Scientist: The target is a blue (type 1) copper domain-containing protein from Paraburkholderia, possibly just one domain of it. The site mixes exposed strand backbone and small greasy patches with charges of both signs. How does a nanobody satisfy them all?

Target: MSLTLVPSTIPAGPVEFTITNESRALKHEFMILPWSSASTALPYDQKAQQVNEARLGDLQGVEDLNPRETVTARLVLKPGRYIAFCNEPGHYRDAMRATLVVNAVK

Starting nanobody: QVQLQESGGGLVQAGGSLRLSCAASGSLLSFRTVDWDRQAPGKQRELVATILSDGTTYYADSVKGRFTISRDNAKNTVYLQMNSLKPEDTAVYYCNAGPLDSRGLRVTYWGQGTQVTVSS

The predicted pose of the binder on its target:
């Protein structure tokens, strides 16, 4: 199970994401927030098997991506490192996460 | 549902100016972003300018230094001041808004558009 960003480095500002759930069976989410450490795990709720979103700032995303669904979402991103993830139960721990680098615009 | 209405388009000679208005039927504070997009005949829709609820702005490279986006929360209106207009600025201009709800970003509110025509 994986989440892939193409490209994984972009300029800052308004960004239009095309997001596809390629699973034939599983619902997914696309959540993204600033996260300065590529190696730091997000706050995790063991009972819910989910990232604890109540402990996060600046979270944006698209919920309820049905199997094979493609959606378009427009986000505005400031420079920094970001983590994108699916917060369906168990999926964050099962490697549904990726890093996005957002560079300042000259 | 909140509705957006564009106005202020028209015919103008190259080098001229226009100010577009995007009037919201509700509070602008209910949006994270308000954008101006444009679409010329036979072209894909292009993002022109964005203003965030905190006043931060972004511009497409093709319009930087010529266009200014601004907002008036008391009038629930977003403006696009277009100066030094060029024939390639000819398009239908749309305003759109992104919801404040961070988990529902796929929902976008669009206006009907206003035509801008720049003659040489």
């Amino acid at each position: 199970m994986s989440l892939t960003l193409v490209p994984s480095t972009i300029p800052a500002g308004p960004v239009e994401f095309t997001i596809t759930n390629e699973s034939r069976a599983l619902k997914h989410e696309f959540m993204i927030l600033p996260w300065s450490s590529a190696s730091t795990a997000l706050p995790y709720d063991q009972k819910a098997q989910q990232v604890n979103e109540a402990r996060l700032g600046d979270l944006q995303g698209v919920e309820d991506l049905n199997p094979r669904e493609t959606v378009t979402a427009r986000l505005v991103l400031k420079p920094g490192r970001y983590i994108a993830f699916c917060n369906e139960p168990g999926h964050y721990r099962d490697a549904m996460r990726a890093t996005l680098v957002v560079n300042a615009v000259k | 549902q909140v509705q957006l209405q564009e106005s202020g388009g028209g015919l103008v000679q190259a080098g001229g100016s226009l100010r577009l208005s995007c009037a919201a039927s509700g509070s602008l504070l209910s949006f994270r972003t308000v954008d101006w997009d444009r679409q010329a005949p036979g072209k894909q829709r292009e993002l022109v300018a964005t203003i965030l609820s905190d006043g931060t702005t972004y511009y497409a490279d093709s319009v930087k230094g010529r266009f200014t986006i601004s907002r008036d929360n008391a009038k629930n209106t977003v403006y696009l001041q277009m100066n030094s207009l060029k024939p390639e600025d000819t398009a239908v201009y749309y305003c759109n808004a992104g919801p404040l709800d961070s988990r529902g970003l796929r929902v976008t509110y669009w206006g009907q558009g206003t035509q801008v025509t720049v003659s040489s």

Colleague: We can take that side chain by side chain, numbering each chain sequentially, with no antibody scheme. All structures and outcomes here are computed predictions, untested by experiment.

Scientist: The binder's Asp35, in CDR1, forms a salt bridge with the target's Arg74. What does Asp35Arg do to binding?

Colleague: Predicted binding becomes much weaker, and no reliable complex emerges. Swapping the charge probably turns attraction to Arg74 into repulsion.

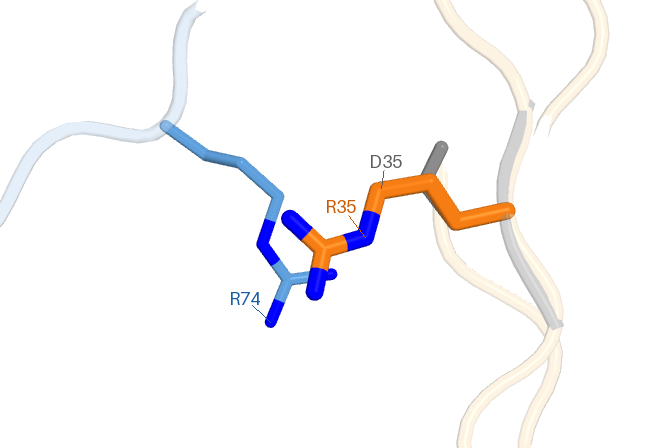
Asp35Arg overlaid on the earlier pose near Arg74, with the old side chain gray, the new one orange and target residues blue. In every panel, a dashed line is a polar contact in that particular model; the text follows the consensus of the predictions, so the two can differ.

Scientist: Arg103, in CDR3, pairs with the target's Glu29, Glu53 and Glu63 and rests against Met31. Is Arg103Asn harmful or helpful?

Colleague: Harmful, apparently, and the modelled placement becomes uncertain. Asparagine is short and neutral, so it presumably can neither reach across that acidic cluster nor offset its charge.

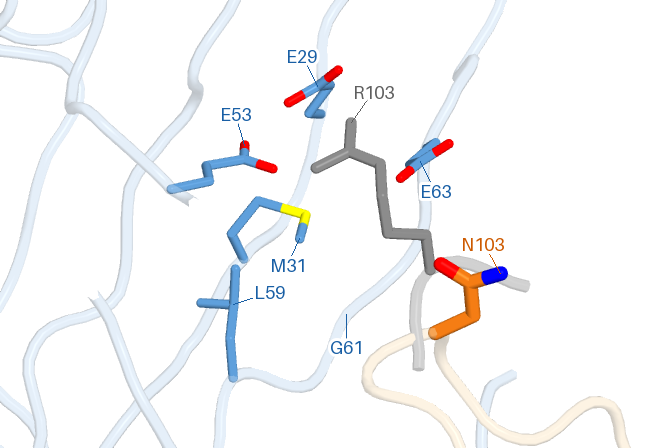
Arg103Asn with target residues Glu29, Met31, Glu53 and Glu63.

Scientist: Arg32, in CDR1, only grazes the target's Gln60. Does Arg32Thr make a better binder?

Colleague: No, a far worse one in the predictions, with no dependable docking. So light a contact doesn't explain so large a loss.

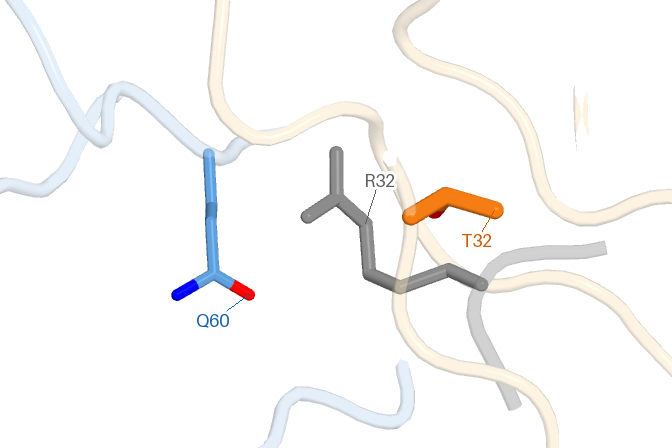
Arg32Thr beside the target's Gln60.

Scientist: Thr108, in CDR3, has no consistent contact with the target. What follows from Thr108Gln?

Colleague: Predicted binding strengthens, and this variant becomes the incumbent, the design to beat and build on. Gln108 just brushes the target's Arg74. Its longer polar side chain may suit that charged neighborhood, though the contact is thin evidence.

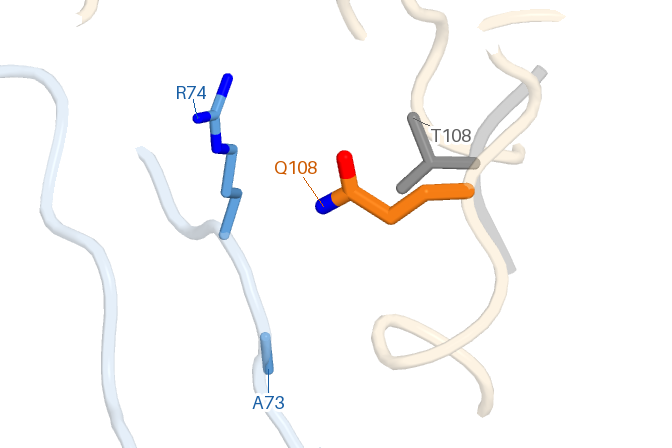
Thr108Gln near the target's Ala73 and Arg74.

Scientist: Tyr58, in CDR2, lies against the target's Gly13, Pro14 and Val76. Does Tyr58Phe hurt or help?

Colleague: Neither, apparently, so the incumbent keeps tyrosine. Phenylalanine covers the same residues in the model, suggesting that the hydroxyl adds little on this nonpolar patch.

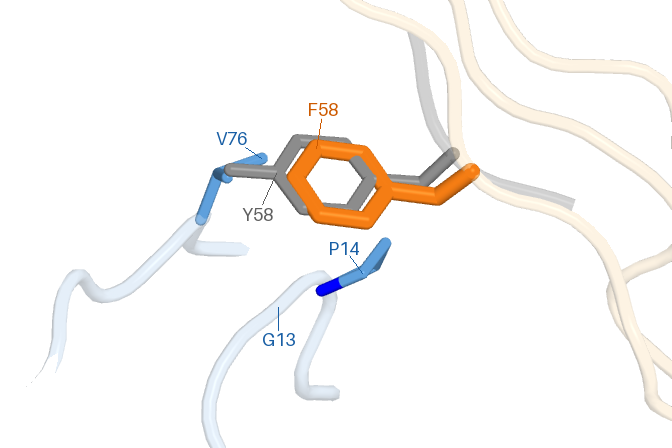
Tyr58Phe with the target's Gly13, Pro14 and Val76.

Scientist: Does Tyr58Ile, at that same patch, improve the binder?

Colleague: No, it is predicted to be far worse, and it finds no convincing orientation. Isoleucine is hydrophobic too, but it probably can't imitate a flat aromatic face lying against a proline ring.

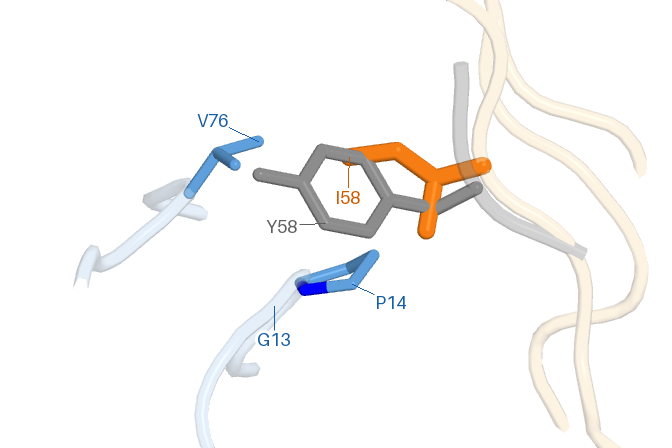
Tyr58Ile alongside target residues Gly13, Pro14 and Val76.

Scientist: In the incumbent, Arg32 hydrogen-bonds to the target's Gln60, while Tyr58 covers the Pro14 patch. How does Arg32Leu/Tyr58Ala affect binding?

Colleague: Computed binding weakens sharply, leaving the complex ill defined. Leucine's side chain can't hydrogen-bond and alanine has no ring. Either could be responsible, and this variant can't separate them.

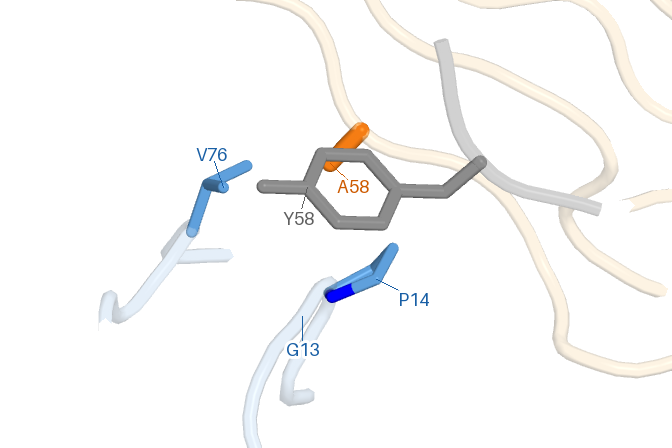
Tyr58Ala, from the paired replacement, near the target's Gly13, Pro14 and Val76.

Scientist: Thr50, in CDR2, lightly touches the target's Pro14 and Val76, which Tyr58 also contacts. Is Thr50His/Tyr58Val harmful or helpful?

Colleague: Very harmful, apparently, with no trustworthy arrangement predicted. Histidine adds bulk where space may be tight, and valine removes the ring, but I can't apportion the loss.

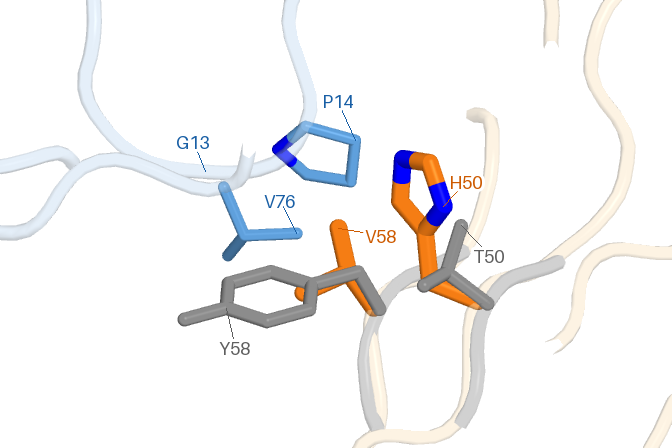
Thr50His/Tyr58Val overlaid on the earlier pose, with the target's Gly13, Pro14 and Val76.

Scientist: Does Thr50Arg alone, at that lightly touching position, give a better binder?

Colleague: No, a much worse one is predicted, without a settled binding mode. A long cation probably fits poorly beside the target's Pro14 and Val76, and nearby Arg74 may repel it.

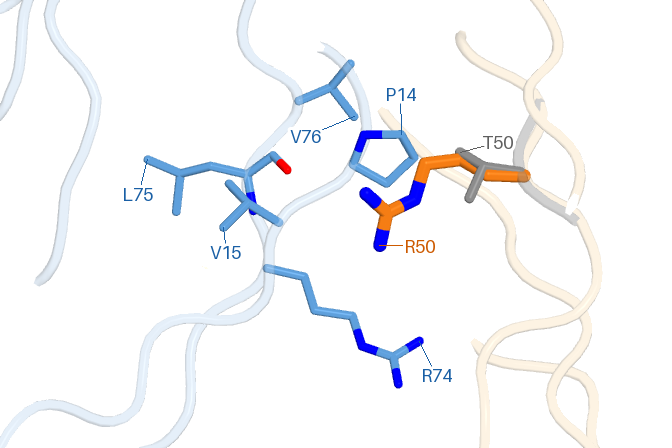
Thr50Arg overlaid on the earlier pose, near the target's Pro14, Arg74 and Val76.

Scientist: Leu105, in CDR3, nestles against the target's Gln60, Gly61 and Leu75, and its backbone hydrogen-bonds to that of Gly61. What is the consequence of Leu105Arg?

Colleague: Much weaker predicted binding, with the nanobody's position unresolved. Arginine could in principle make the same backbone bond, so the likelier trouble is forcing a charge into a largely nonpolar niche.

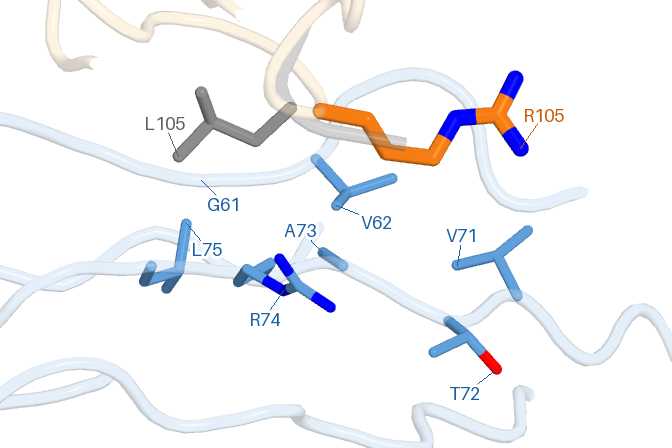
Leu105Arg among the target's Gly61, Val62, Ala73, Arg74 and Leu75.

Scientist: Ser102, also in CDR3, hydrogen-bonds to the backbone of the target's Leu59 and pairs backbone to backbone with Gly61. Is Ser102Asn a help or a hindrance?

Colleague: Probably a hindrance, though the prediction leaves some doubt. Asn102 keeps the Gly61 bond and leans on Gln60, but loses the bond to Leu59. The larger amide may sit less comfortably so close to the target's backbone.

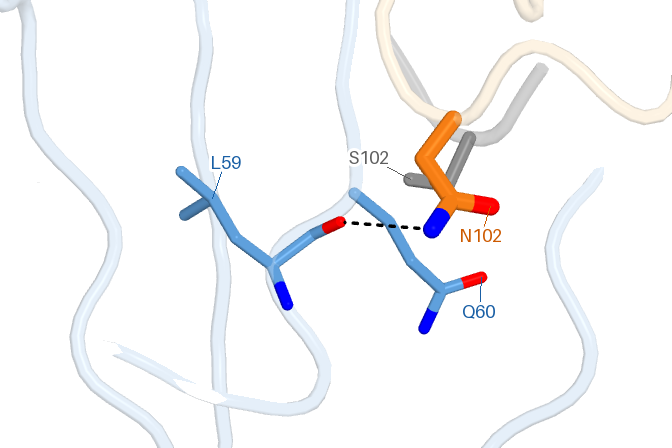
Ser102Asn beside the target's Leu59 and Gln60.

Scientist: Back to Tyr58, over the target's Gly13, Pro14 and Val76. Is the binder better with Tyr58Val on its own?

Colleague: No, it is predicted to be far worse, again lacking a credible complex. Valine, like isoleucine, seems a poor substitute for a ring. This replacement could by itself account for the Thr50His/Tyr58Val result, so histidine's effect stays unknown.

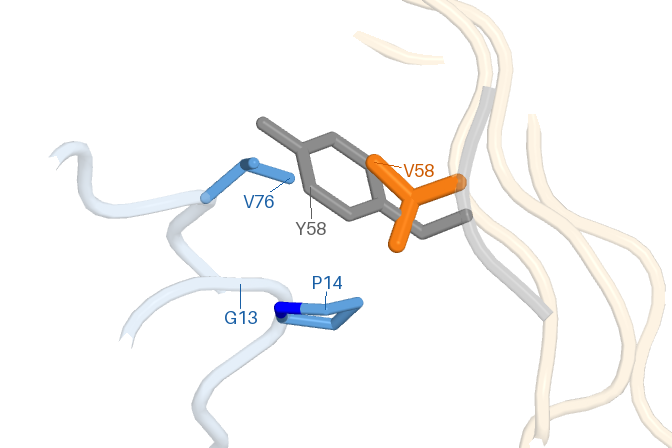
Tyr58Val facing the target's Gly13, Pro14 and Val76.

Scientist: What does Leu105Phe do to binding, in the niche formed by the target's Gln60, Gly61 and Leu75?

Colleague: Modelled binding weakens. Phe105 retains Gln60 and Gly61, backbone bond included, but touches Ala73 instead of Leu75. The binder's Ser102 also loses its backbone bond to Gly61. The rigid ring may nudge the loop out of place, so shape seems to matter as well as hydrophobicity.

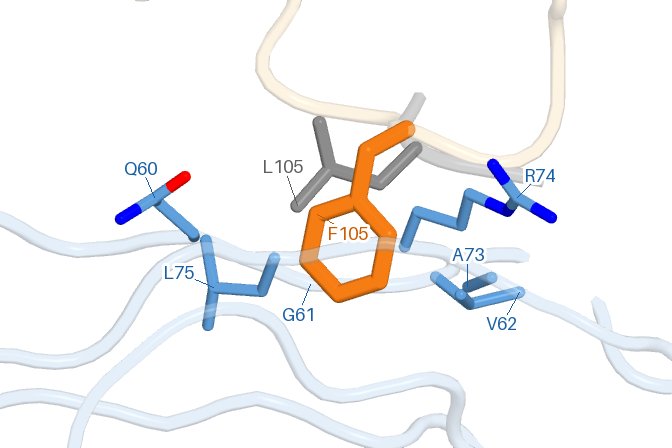
Leu105Phe with the target's Gln60, Gly61, Ala73 and Leu75.

Scientist: Is Tyr58Trp harmful or helpful, where tyrosine spans the target's Gly13, Pro14 and Val76?

Colleague: Helpful, apparently, and it joins Gln108 in the incumbent. In the model, Trp58 contacts only Pro14, so wider coverage isn't the explanation. The broad indole may simply stack better against proline.

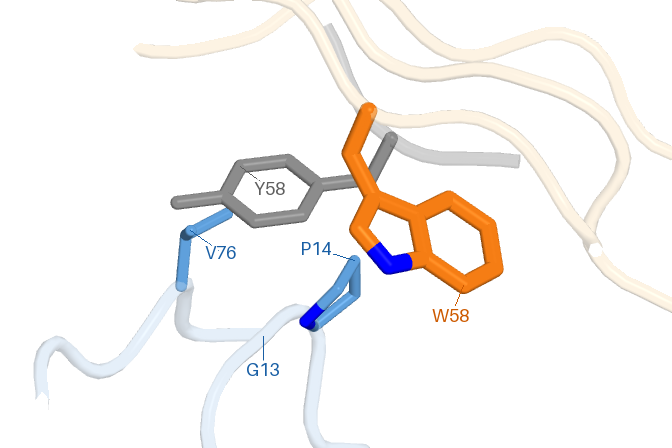
Tyr58Trp near the target's Gly13, Pro14 and Val76.

Scientist: Leu52, in CDR2, rests on the target's Val76, and Arg103 now forms salt bridges with Glu53 and Glu63. Does Leu52Gln/Arg103Lys make a better binder?

Colleague: No, the prediction is far worse, with no clear docking. Glutamine puts a polar group against valine. Lysine keeps the charge but lacks arginine's broad guanidinium, which can bridge several acids. Either replacement, or both, could be the cause.

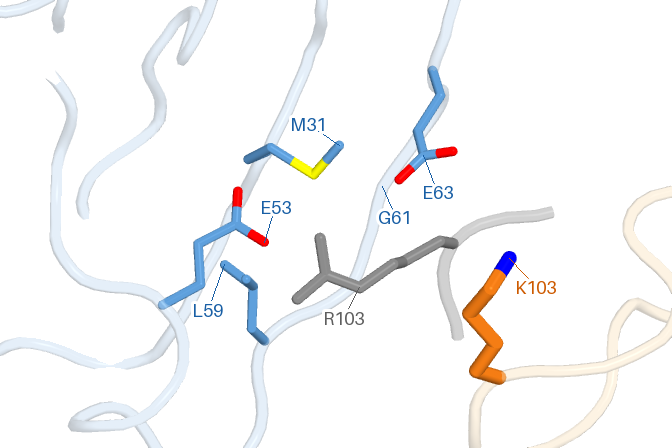
Arg103Lys, from the paired replacement, overlaid on the earlier pose near the target's Met31, Glu53 and Glu63.

Scientist: In CDR3, Gly98 has no lasting target contact and Gly104 skims the target's Gly61. What consequence does Gly98Arg/Gly104Asp have?

Colleague: Predicted binding becomes much stronger, and both enter the incumbent. Arg98 hydrogen-bonds to the target's Gln60, while Asp104 still only skims Gly61. Elsewhere, the binder's Arg32 settles against Gln60, Leu47 meets Arg74, and Asp54 gains a salt bridge with Lys78.

The binder's Arg45 also no longer sits close to the like-charged Arg74, although Asn96 loses a hydrogen bond to Arg74 and Ser102 its bond to Leu59. Replacing glycines may stiffen the loop and reseat the interface, but neither replacement can take the credit alone.

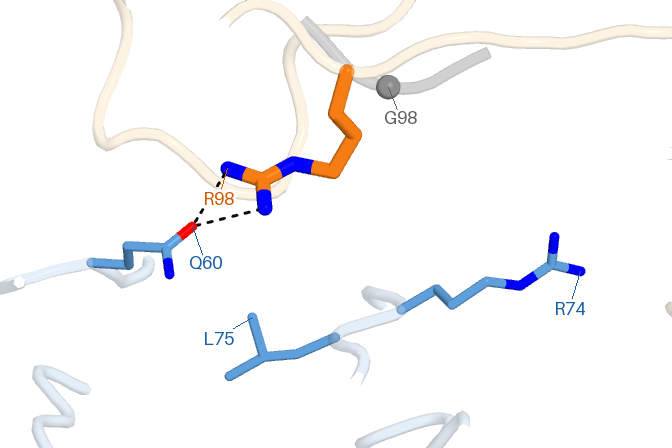
Gly98Arg, from the paired replacement, with the target's Gln60, Arg74 and Leu75.

Scientist: Given that salt bridge from Asp54, in CDR2, and the light touch of Asp104 on Gly61, is Asp54Gln/Asp104Ser harmful or helpful?

Colleague: Harmful, apparently, so both aspartates stay. In the model, Gln54 scarcely reaches the target's Lys78, Ser104 still just brushes Gly61, and the binder's Leu105 loses Leu75. The binder's Arg32 gains a hydrogen bond to Gln60, and its Arg106 bonds to Glu69 and the Asp64 backbone, seemingly without compensating. The lost Lys78 bridge is a plausible cause, but a shift in CDR3 could also contribute.

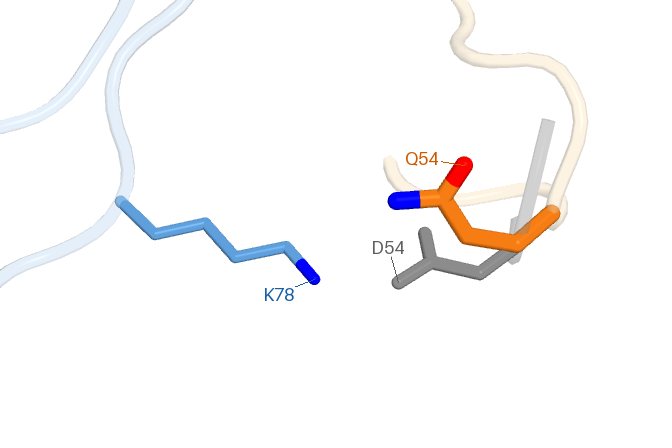
Asp54Gln, from the paired replacement, beside the target's Lys78.

Scientist: Which design comes out best overall?

Colleague: The one carrying Tyr58Trp/Gly98Arg/Gly104Asp/Thr108Gln. It is predicted to bind far better than the starting nanobody, with a confidently modelled interface.

Its sequence is: QVQLQESGGGLVQAGGSLRLSCAASGSLLSFRTVDWDRQAPGKQRELVATILSDGTTWYADSVKGRFTISRDNAKNTVYLQMNSLKPEDTAVYYCNARPLDSRDLRVQYWGQGTQVTVSS

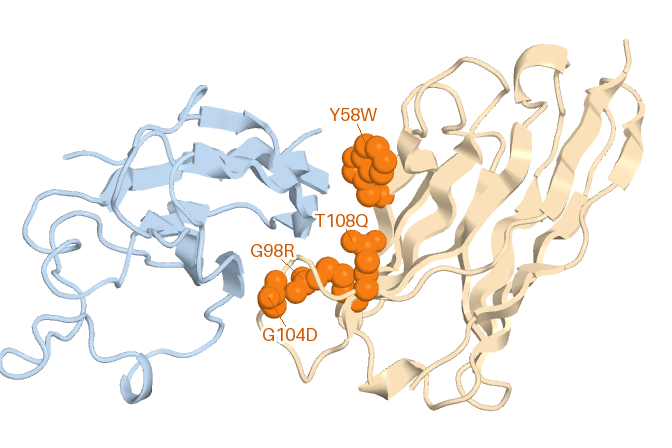
The final complex, with the target pale blue, the binder pale orange and side chains that differ from the start as orange spheres.

Scientist: So what does this target want from a binder?

Colleague: The predictions favor matched charges. The binder's Asp35 and framework Asp37 meet the target's Arg74, Asp54 meets Lys78, and Arg103 reaches Glu53 and Glu63. They also favor an aromatic ring at binder position 58 against the target's Pro14, with tryptophan the best tried. Leu47 and Leu52 add nonpolar contact with Pro14 and Val76, respectively.

Along the target's strand at Gly61, they favor backbone hydrogen bonds from CDR3, with leucine at 105 filling the niche beside Val62, Ala73 and Leu75. Arg32 and Arg98 flank the target's Gln60, with Arg98 and Asp104 supported only as a pair. Gln108 is favored despite little direct contact.

On the binder, the predictions argue against arginine at 35, 50 or 105, phenylalanine at 105, aliphatic side chains at 58, and probably asparagine at 102. They also warn against trading Arg103 or Arg32 for a short neutral residue, however modest the contact of Arg32 looks.